# Side-chain choices in a nanobody against a glutaredoxin domain

The target, a glutaredoxin domain-containing protein from Chlorobiales: MDRKIVMYSTTWCPDCHRTERILNEQKIAFEKVDIEAEPAAAEIVMKHANGKRVVPTLVWNEQGSEKVLLNPRPAQLLEALGVA

The starting binder, a nanobody: EVQLVESGGGLVQPGGSLRLSCAASRFTFSDYWMIWVRQAPGKGLEWVSEIEPGGGSTKYPDSVKGRFTISRDNAKNTLYLQMNSLRPEDTAVYYCAAAMVQDDGKPNYGMAYRGQGTLVTVSS

The two are predicted to dock like this:
Amino acid sequence: MDRKIVMYSTTWCPDCHRTERILNEQKIAFEKVDIEAEPAAAEIVMKHANGKRVVPTLVWNEQGSEKVLLNPRPAQLLEALGVA
Amino acid sequence: EVQLVESGGGLVQPGGSLRLSCAASRFTFSDYWMIWVRQAPGKGLEWVSEIEPGGGSTKYPDSVKGRFTISRDNAKNTLYLQMNSLRPEDTAVYYCAAAMVQDDGKPNYGMAYRGQGTLVTVSS
């Protein structure tokens, strides 16, 4: 599937590294954006996370709908991406 | 105006030990997850350890587990990192970080405050 996923992250966040590892293991393409380096990216995260800078936050479009995951657990991530 | 000041860095031989301290002020230290993060020369930041606000839960990556011990003294607003069996690859600037508690009790790594760092050099 070609889901232009954006993962908002920080470079040192262990939950971000775990999520990145899972995406790579499943061969799912994504763009990684560092919210410490890009204030506009932090604003995007806060709009989805009720004013909080939650990382990792994954955003993509699927069948015309925007999908958002806020620091998903591995099982939640795999379910949302249809990997079973 | 969160203030975090790391100290205790220096030059040490492989196999040696160092104890890092982080003095915290201008926030309620006991309400925060405390984290050690390091940056080796020419590398990105690496998470090294974390300790919950009450001190009851600690976590480490495999690269330091068994060698490093994080602790905190909430009465003194101080975070510590005891580093034993040091290796050349542990050479880095070590930063103290304070992360807000999320609704699920985990640290918010995206809203962490970080100090200026203290340099640890492990070399013969």

The site includes the target's loop residues Trp12, Cys13, Glu36 and Lys52 through Val55, along with helical Pro14, Asp15 and Arg18. The binder's Ile35, Val37, Leu45, Trp47 and Ala112 gather around target Trp12, and its third hypervariable loop, CDR3, reaches across the site. Numbering is sequential along each chain and follows no antibody scheme. All structures and binding effects here are computed, not measured.

Each design modifies the best one so far, called the reference, which is initially the starting nanobody.

## 1. G110W

How does G110W affect the binder compared with the reference?

Result: It probably underperforms. In CDR3, Gly110 lightly brushes target Thr10, Ile35, Arg53 and Val55. With tryptophan there, no reliable bound arrangement emerges, perhaps because the large ring lacks room.

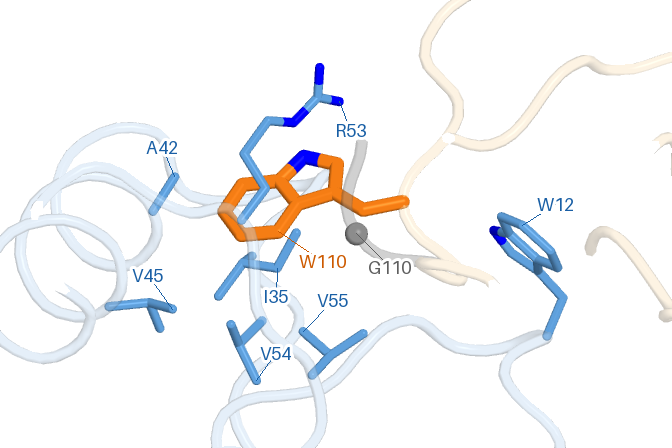
G110W, with the old residue gray, the new one orange and target residues, including Ile35, Arg53 and Val55, blue. Dashes in these pictures mark polar contacts in a single prediction; the discussion ignores those that don't recur across predictions.

## 2. N108R

Would N108R count as an affinity-maturing substitution?

Result: No, it is predicted to erode affinity sharply. Asn108 in CDR3 grazes target Lys52, Arg53 and Val54, whereas the arginine design cannot be placed with confidence. Repulsion from those two basic neighbors is a plausible cause.

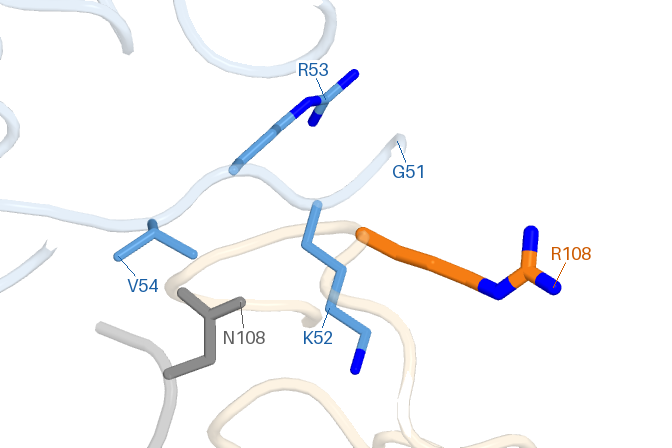
N108R laid onto the reference pose, near target Lys52, Arg53 and Val54.

## 3. Y109M

Does the Y109M design hold the target more tightly?

Result: Seemingly not; its predicted grip loosens greatly. Tyr109 in CDR3 lies against target Trp12, Cys13, Pro14 and Asp15. Methionine leaves the binding mode uncertain, suggesting that a flexible chain cannot replace the broad ring.

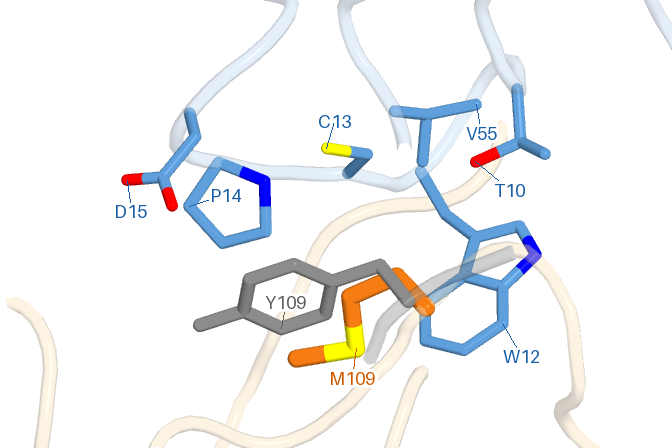
Y109M beside target Trp12, Cys13, Pro14 and Asp15.

## 4. N108L

How does N108L compare with the reference?

Result: It probably outperforms it by a wide margin. Where asparagine only skims the surface, leucine settles against target Lys52 and Val54. A nonpolar side chain plausibly suits both the valine and the hydrocarbon stem of the lysine. The gain comes even though binder Asp103 loses its salt bridge to Lys52. This design becomes the reference.

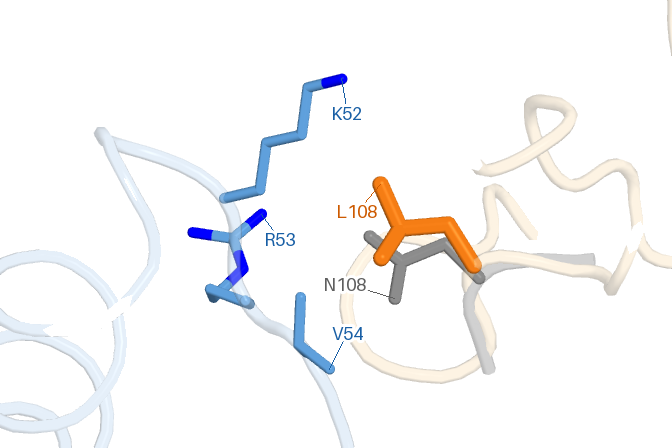
N108L beside target Lys52, Arg53 and Val54.

## 5. Q102D

Would Q102D mature affinity?

Result: No, predicted affinity falls. Gln102 in CDR3 makes glancing contact with target Val54 and Asn71, and the shorter aspartate keeps only the touch on Asn71. A charged group may offer little to the nonpolar valine.

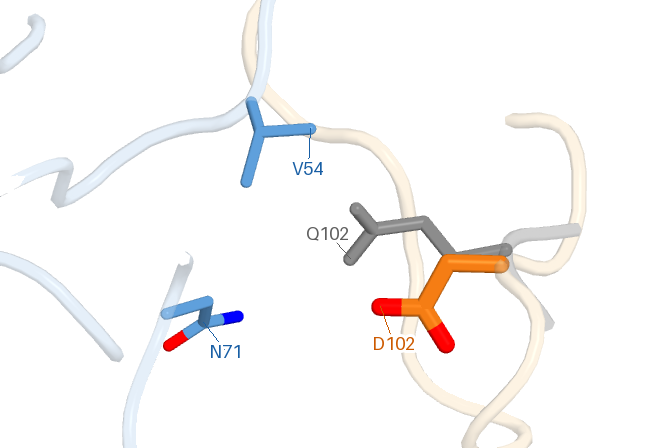
Q102D with target Val54 and Asn71.

## 6. M111R

Does M111R give the binder a firmer hold?

Result: Seemingly yes, its modelled hold tightens. Met111 in CDR3 rests against target Lys52 and Arg53; arginine keeps only the Arg53 contact, despite their like charges. Elsewhere, binder Gly110 gains a backbone-to-backbone hydrogen bond with Arg53, binder Asp103 regains its salt bridge to Lys52, and binder Leu108 loses its packing against that lysine. The new bonds may outweigh the repulsion. The reference now carries N108L+M111R.

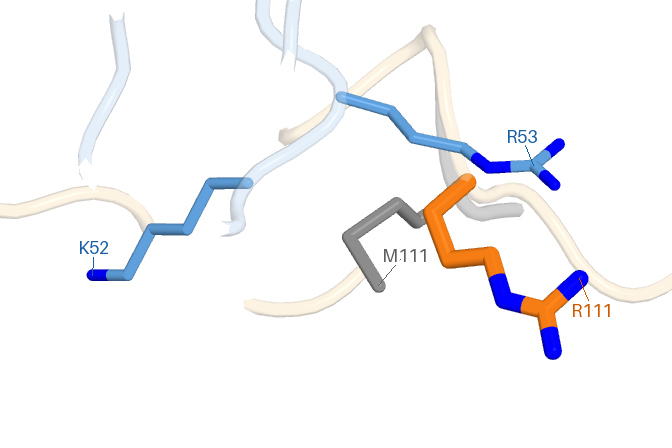
M111R beside target Lys52 and Arg53.

## 7. Y109R

How does Y109R fare against the reference?

Result: It probably falls far short. Arginine retains tyrosine's contacts with target Trp12, Cys13 and Pro14 and forms a salt bridge with Asp15, while binder Leu108 again meets target Lys52. These contacts do not explain the loss, though the shape of tyrosine's ring may matter more than a charge pair.

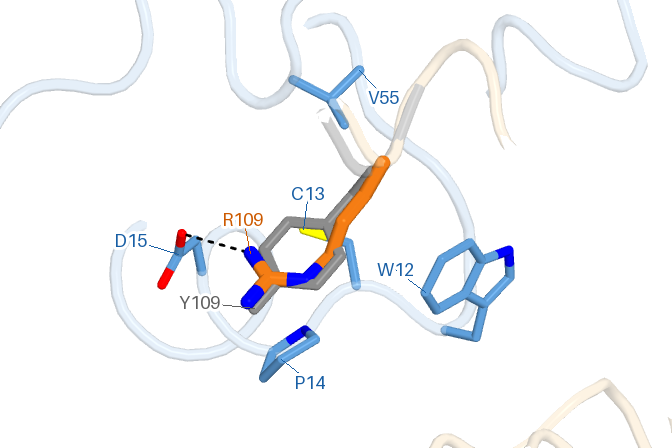
Y109R with target Trp12, Cys13, Pro14 and Asp15.

## 8. R111Y

Is R111Y an affinity-maturing change?

Result: No, computed affinity drops steeply. Binder Arg111 lies against target Arg53, but tyrosine yields no dependable model of the complex. A rigid ring may fit poorly where a slender, flexible chain is accommodated.

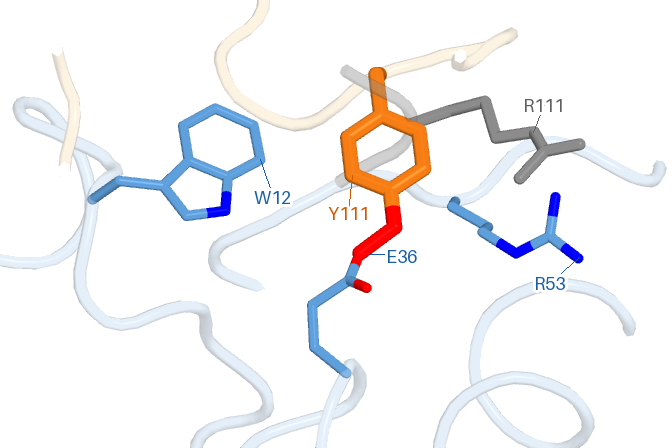
R111Y with target Trp12, Glu36 and Arg53.

## 9. Y109H

Does the Y109H design grip more tightly?

Result: Seemingly not; its grip is predicted to be much looser. Histidine preserves the contacts with target Trp12, Cys13 and Pro14 but loses the one with Asp15. Aromatic character alone appears insufficient, and tyrosine's longer reach may count.

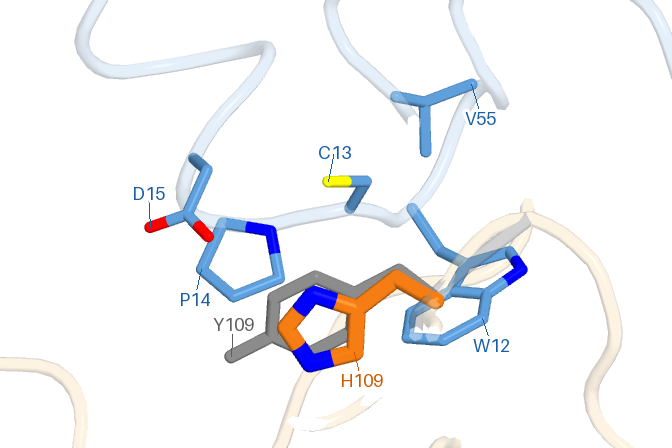
Y109H near target Trp12, Cys13, Pro14 and Asp15.

## 10. Q102D

How does Q102D perform now that the reference includes M111R?

Result: It probably matches the reference, and is not kept. Glutamine's faint contacts with target Val54 and Asn71 disappear, and aspartate finds no lasting partner. Binder Lys106 gains a hydrogen bond to the Asn71 backbone, which may compensate. A substitution's effect can thus depend on the surrounding sequence.

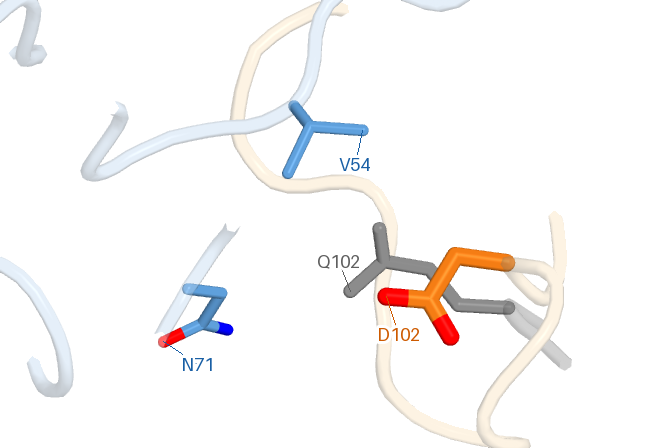
Q102D shown with target Val54 and Asn71.

## 11. D103L

Would D103L improve affinity?

Result: No, predicted affinity stays about flat, and the reference stands. Asp103 in CDR3 forms a salt bridge with target Lys52, whereas leucine makes no persistent contact. Meanwhile, binder Gln102 settles against target Val54, and binder Lys106 hydrogen-bonds to the backbone of target Asn71. Either these offset the loss or the bridge contributes little.

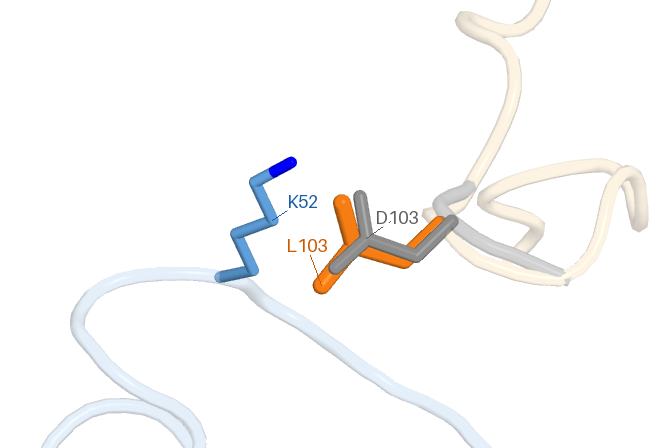
D103L with target Lys52.

## 12. R111L

Does R111L tighten the hold on the target?

Result: Seemingly not; the computed hold weakens greatly. Arginine leans on target Arg53, which leucine scarcely reaches. Removing the like-charge pairing apparently cannot make up for the packing lost with a shorter, branched chain.

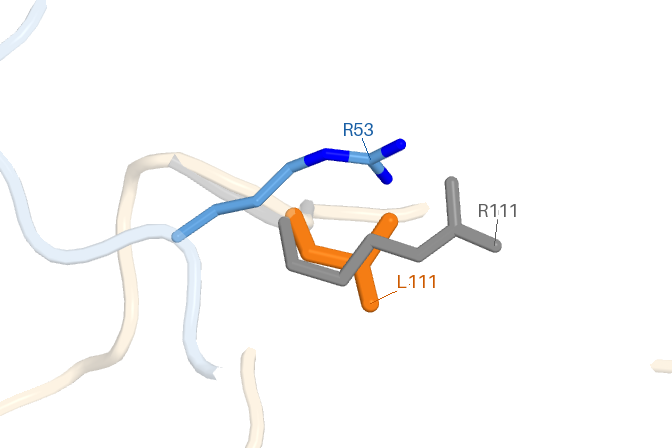
R111L with target Arg53.

## 13. G110F

How does G110F measure up to the reference?

Result: It probably does far worse. The backbone of binder Gly110 now hydrogen-bonds to that of target Arg53. Phenylalanine leaves the binder without a convincing placement, possibly because a ring obstructs so close an approach.

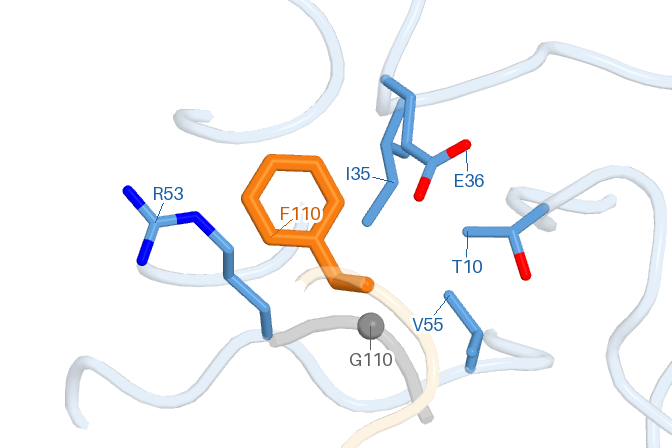
G110F near target Thr10, Ile35, Arg53 and Val55.

## 14. G110I

Would G110I count as affinity maturation?

Result: No, it is expected to erode affinity severely. Glycine's backbone bond to target Arg53 gives way to an uncertain complex. Isoleucine branches next to the main chain and may restrict a loop shape that glycine permits.

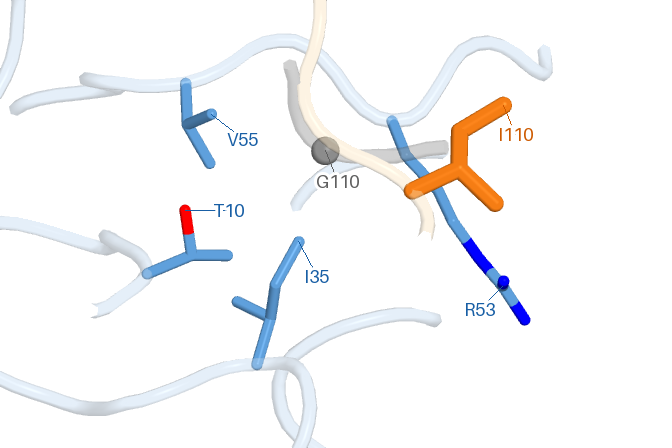
G110I near target Thr10, Ile35, Arg53 and Val55.

## 15. I35Y

Does the binder hold on more tightly with I35Y?

Result: Seemingly not; its predicted grip slackens drastically. The binder's Ile35, in CDR1, belongs to the nonpolar cluster around target Trp12. No trustworthy bound structure emerges with tyrosine, whose larger, more polar side chain may crowd that cluster.

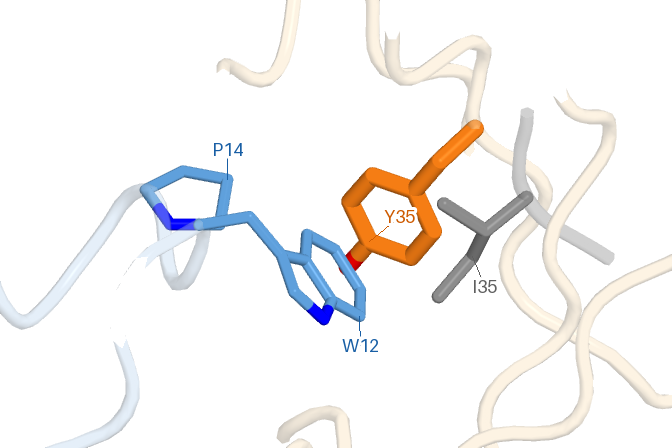
Binder substitution I35Y beside target Trp12 and Pro14.

## 16. G110E

What does G110E do relative to the reference?

Result: It probably underperforms by a long way. Glutamate could in principle pair with target Arg53, whose backbone glycine already engages, but this design has no well-defined binding mode. Lack of room may override any charge attraction.

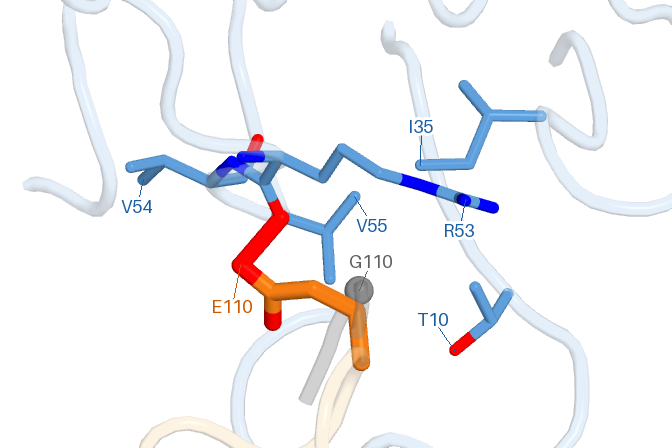
G110E with target Thr10, Ile35, Arg53 and Val55.

## 17. G110N

Would G110N raise affinity?

Result: No, modelled affinity falls sharply. Asparagine often adopts backbone angles typical of glycine, yet here it leaves the complex unresolved, including the bond to target Arg53. Even a modest side chain may be too much.

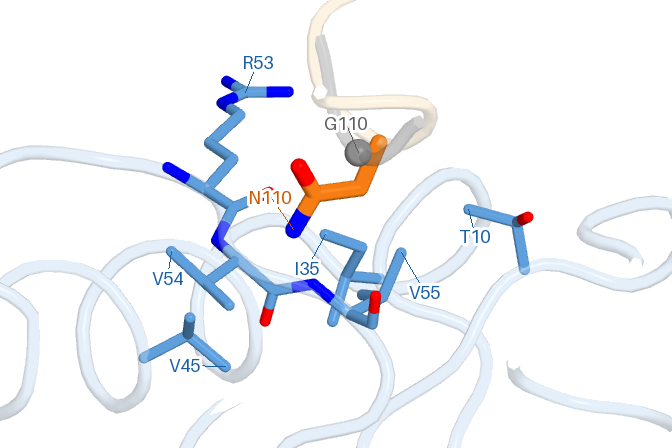
G110N laid onto the reference pose, near target Thr10, Ile35, Arg53 and Val55.

## 18. Q102L

Does the Q102L design hold the target more firmly?

Result: Seemingly yes, predicted binding strengthens. Glutamine only grazes target Val54 and Asn71, while leucine nestles against Val54, which binder Leu108 also contacts. Covering more of this nonpolar side chain is a likely source of the gain. Binder Asp103 again loses its salt bridge to target Lys52, suggesting that the bridge is dispensable. Q102L joins the reference.

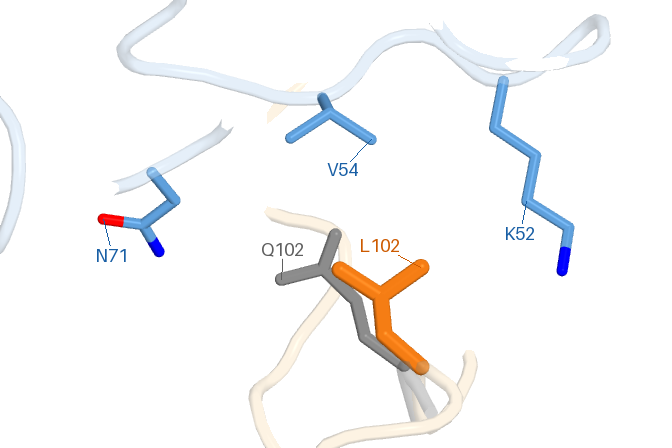
Q102L with target Lys52, Val54 and Asn71.

## 19. G110Y

How does G110Y compare with the reference?

Result: It probably performs far worse. Glycine supplies the backbone bond to target Arg53, while the tyrosine design cannot be positioned reliably. As with the other replacements here, crowding is a reasonable inference.

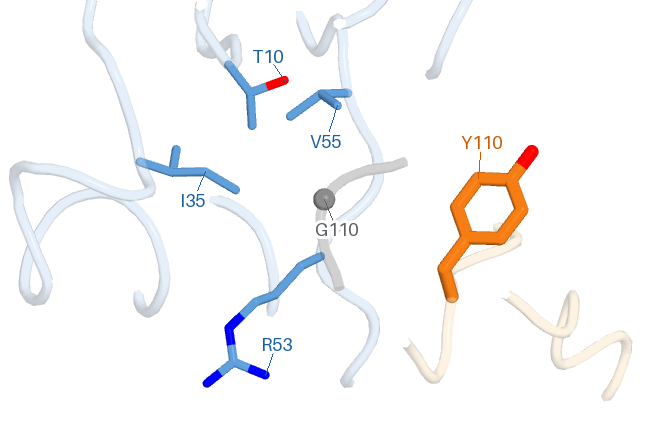
G110Y laid onto the reference pose, near target Thr10, Ile35, Arg53 and Val55.

## What the target asks of a binder

The best design overall is Q102L+N108L+M111R. It has a confidently modelled interface and is predicted to bind far better than the start.

Its sequence: EVQLVESGGGLVQPGGSLRLSCAASRFTFSDYWMIWVRQAPGKGLEWVSEIEPGGGSTKYPDSVKGRFTISRDNAKNTLYLQMNSLRPEDTAVYYCAAAMVLDDGKPLYGRAYRGQGTLVTVSS

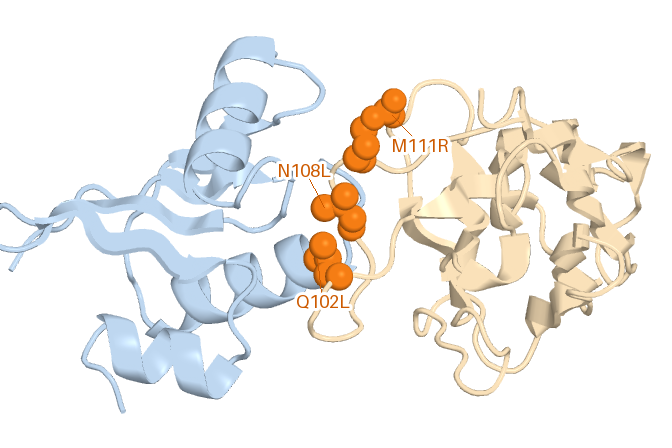
The final complex, with the target pale blue, the binder pale orange and the Q102L+N108L+M111R side chains as orange spheres.

The predictions favor a largely nonpolar cradle for target Trp12, built from binder Ile35, Val37, Leu45, Trp47, Tyr109 and Ala112. Tyr109, which also spans target Cys13 through Asp15, is strongly preferred to methionine, arginine or histidine, as is binder Ile35 to tyrosine. The rest of the cradle and the salt bridge from binder Arg114 to target Glu36 appear in both starting and final models, but no substitution tests them.

Along target Lys52 to Val54, the predictions favor leucine at binder positions 102 and 108 for nonpolar packing, glycine at 110 for a close backbone approach, and the long, flexible arginine at 111.

They argue against adding a side chain at 110, placing arginine at 108, or using leucine or tyrosine at 111, and aspartate at 102 is neutral at best. Charge pairing alone is a poor guide here: predicted binding can improve as a salt bridge disappears and decline as one forms, so shape and packing deserve attention first.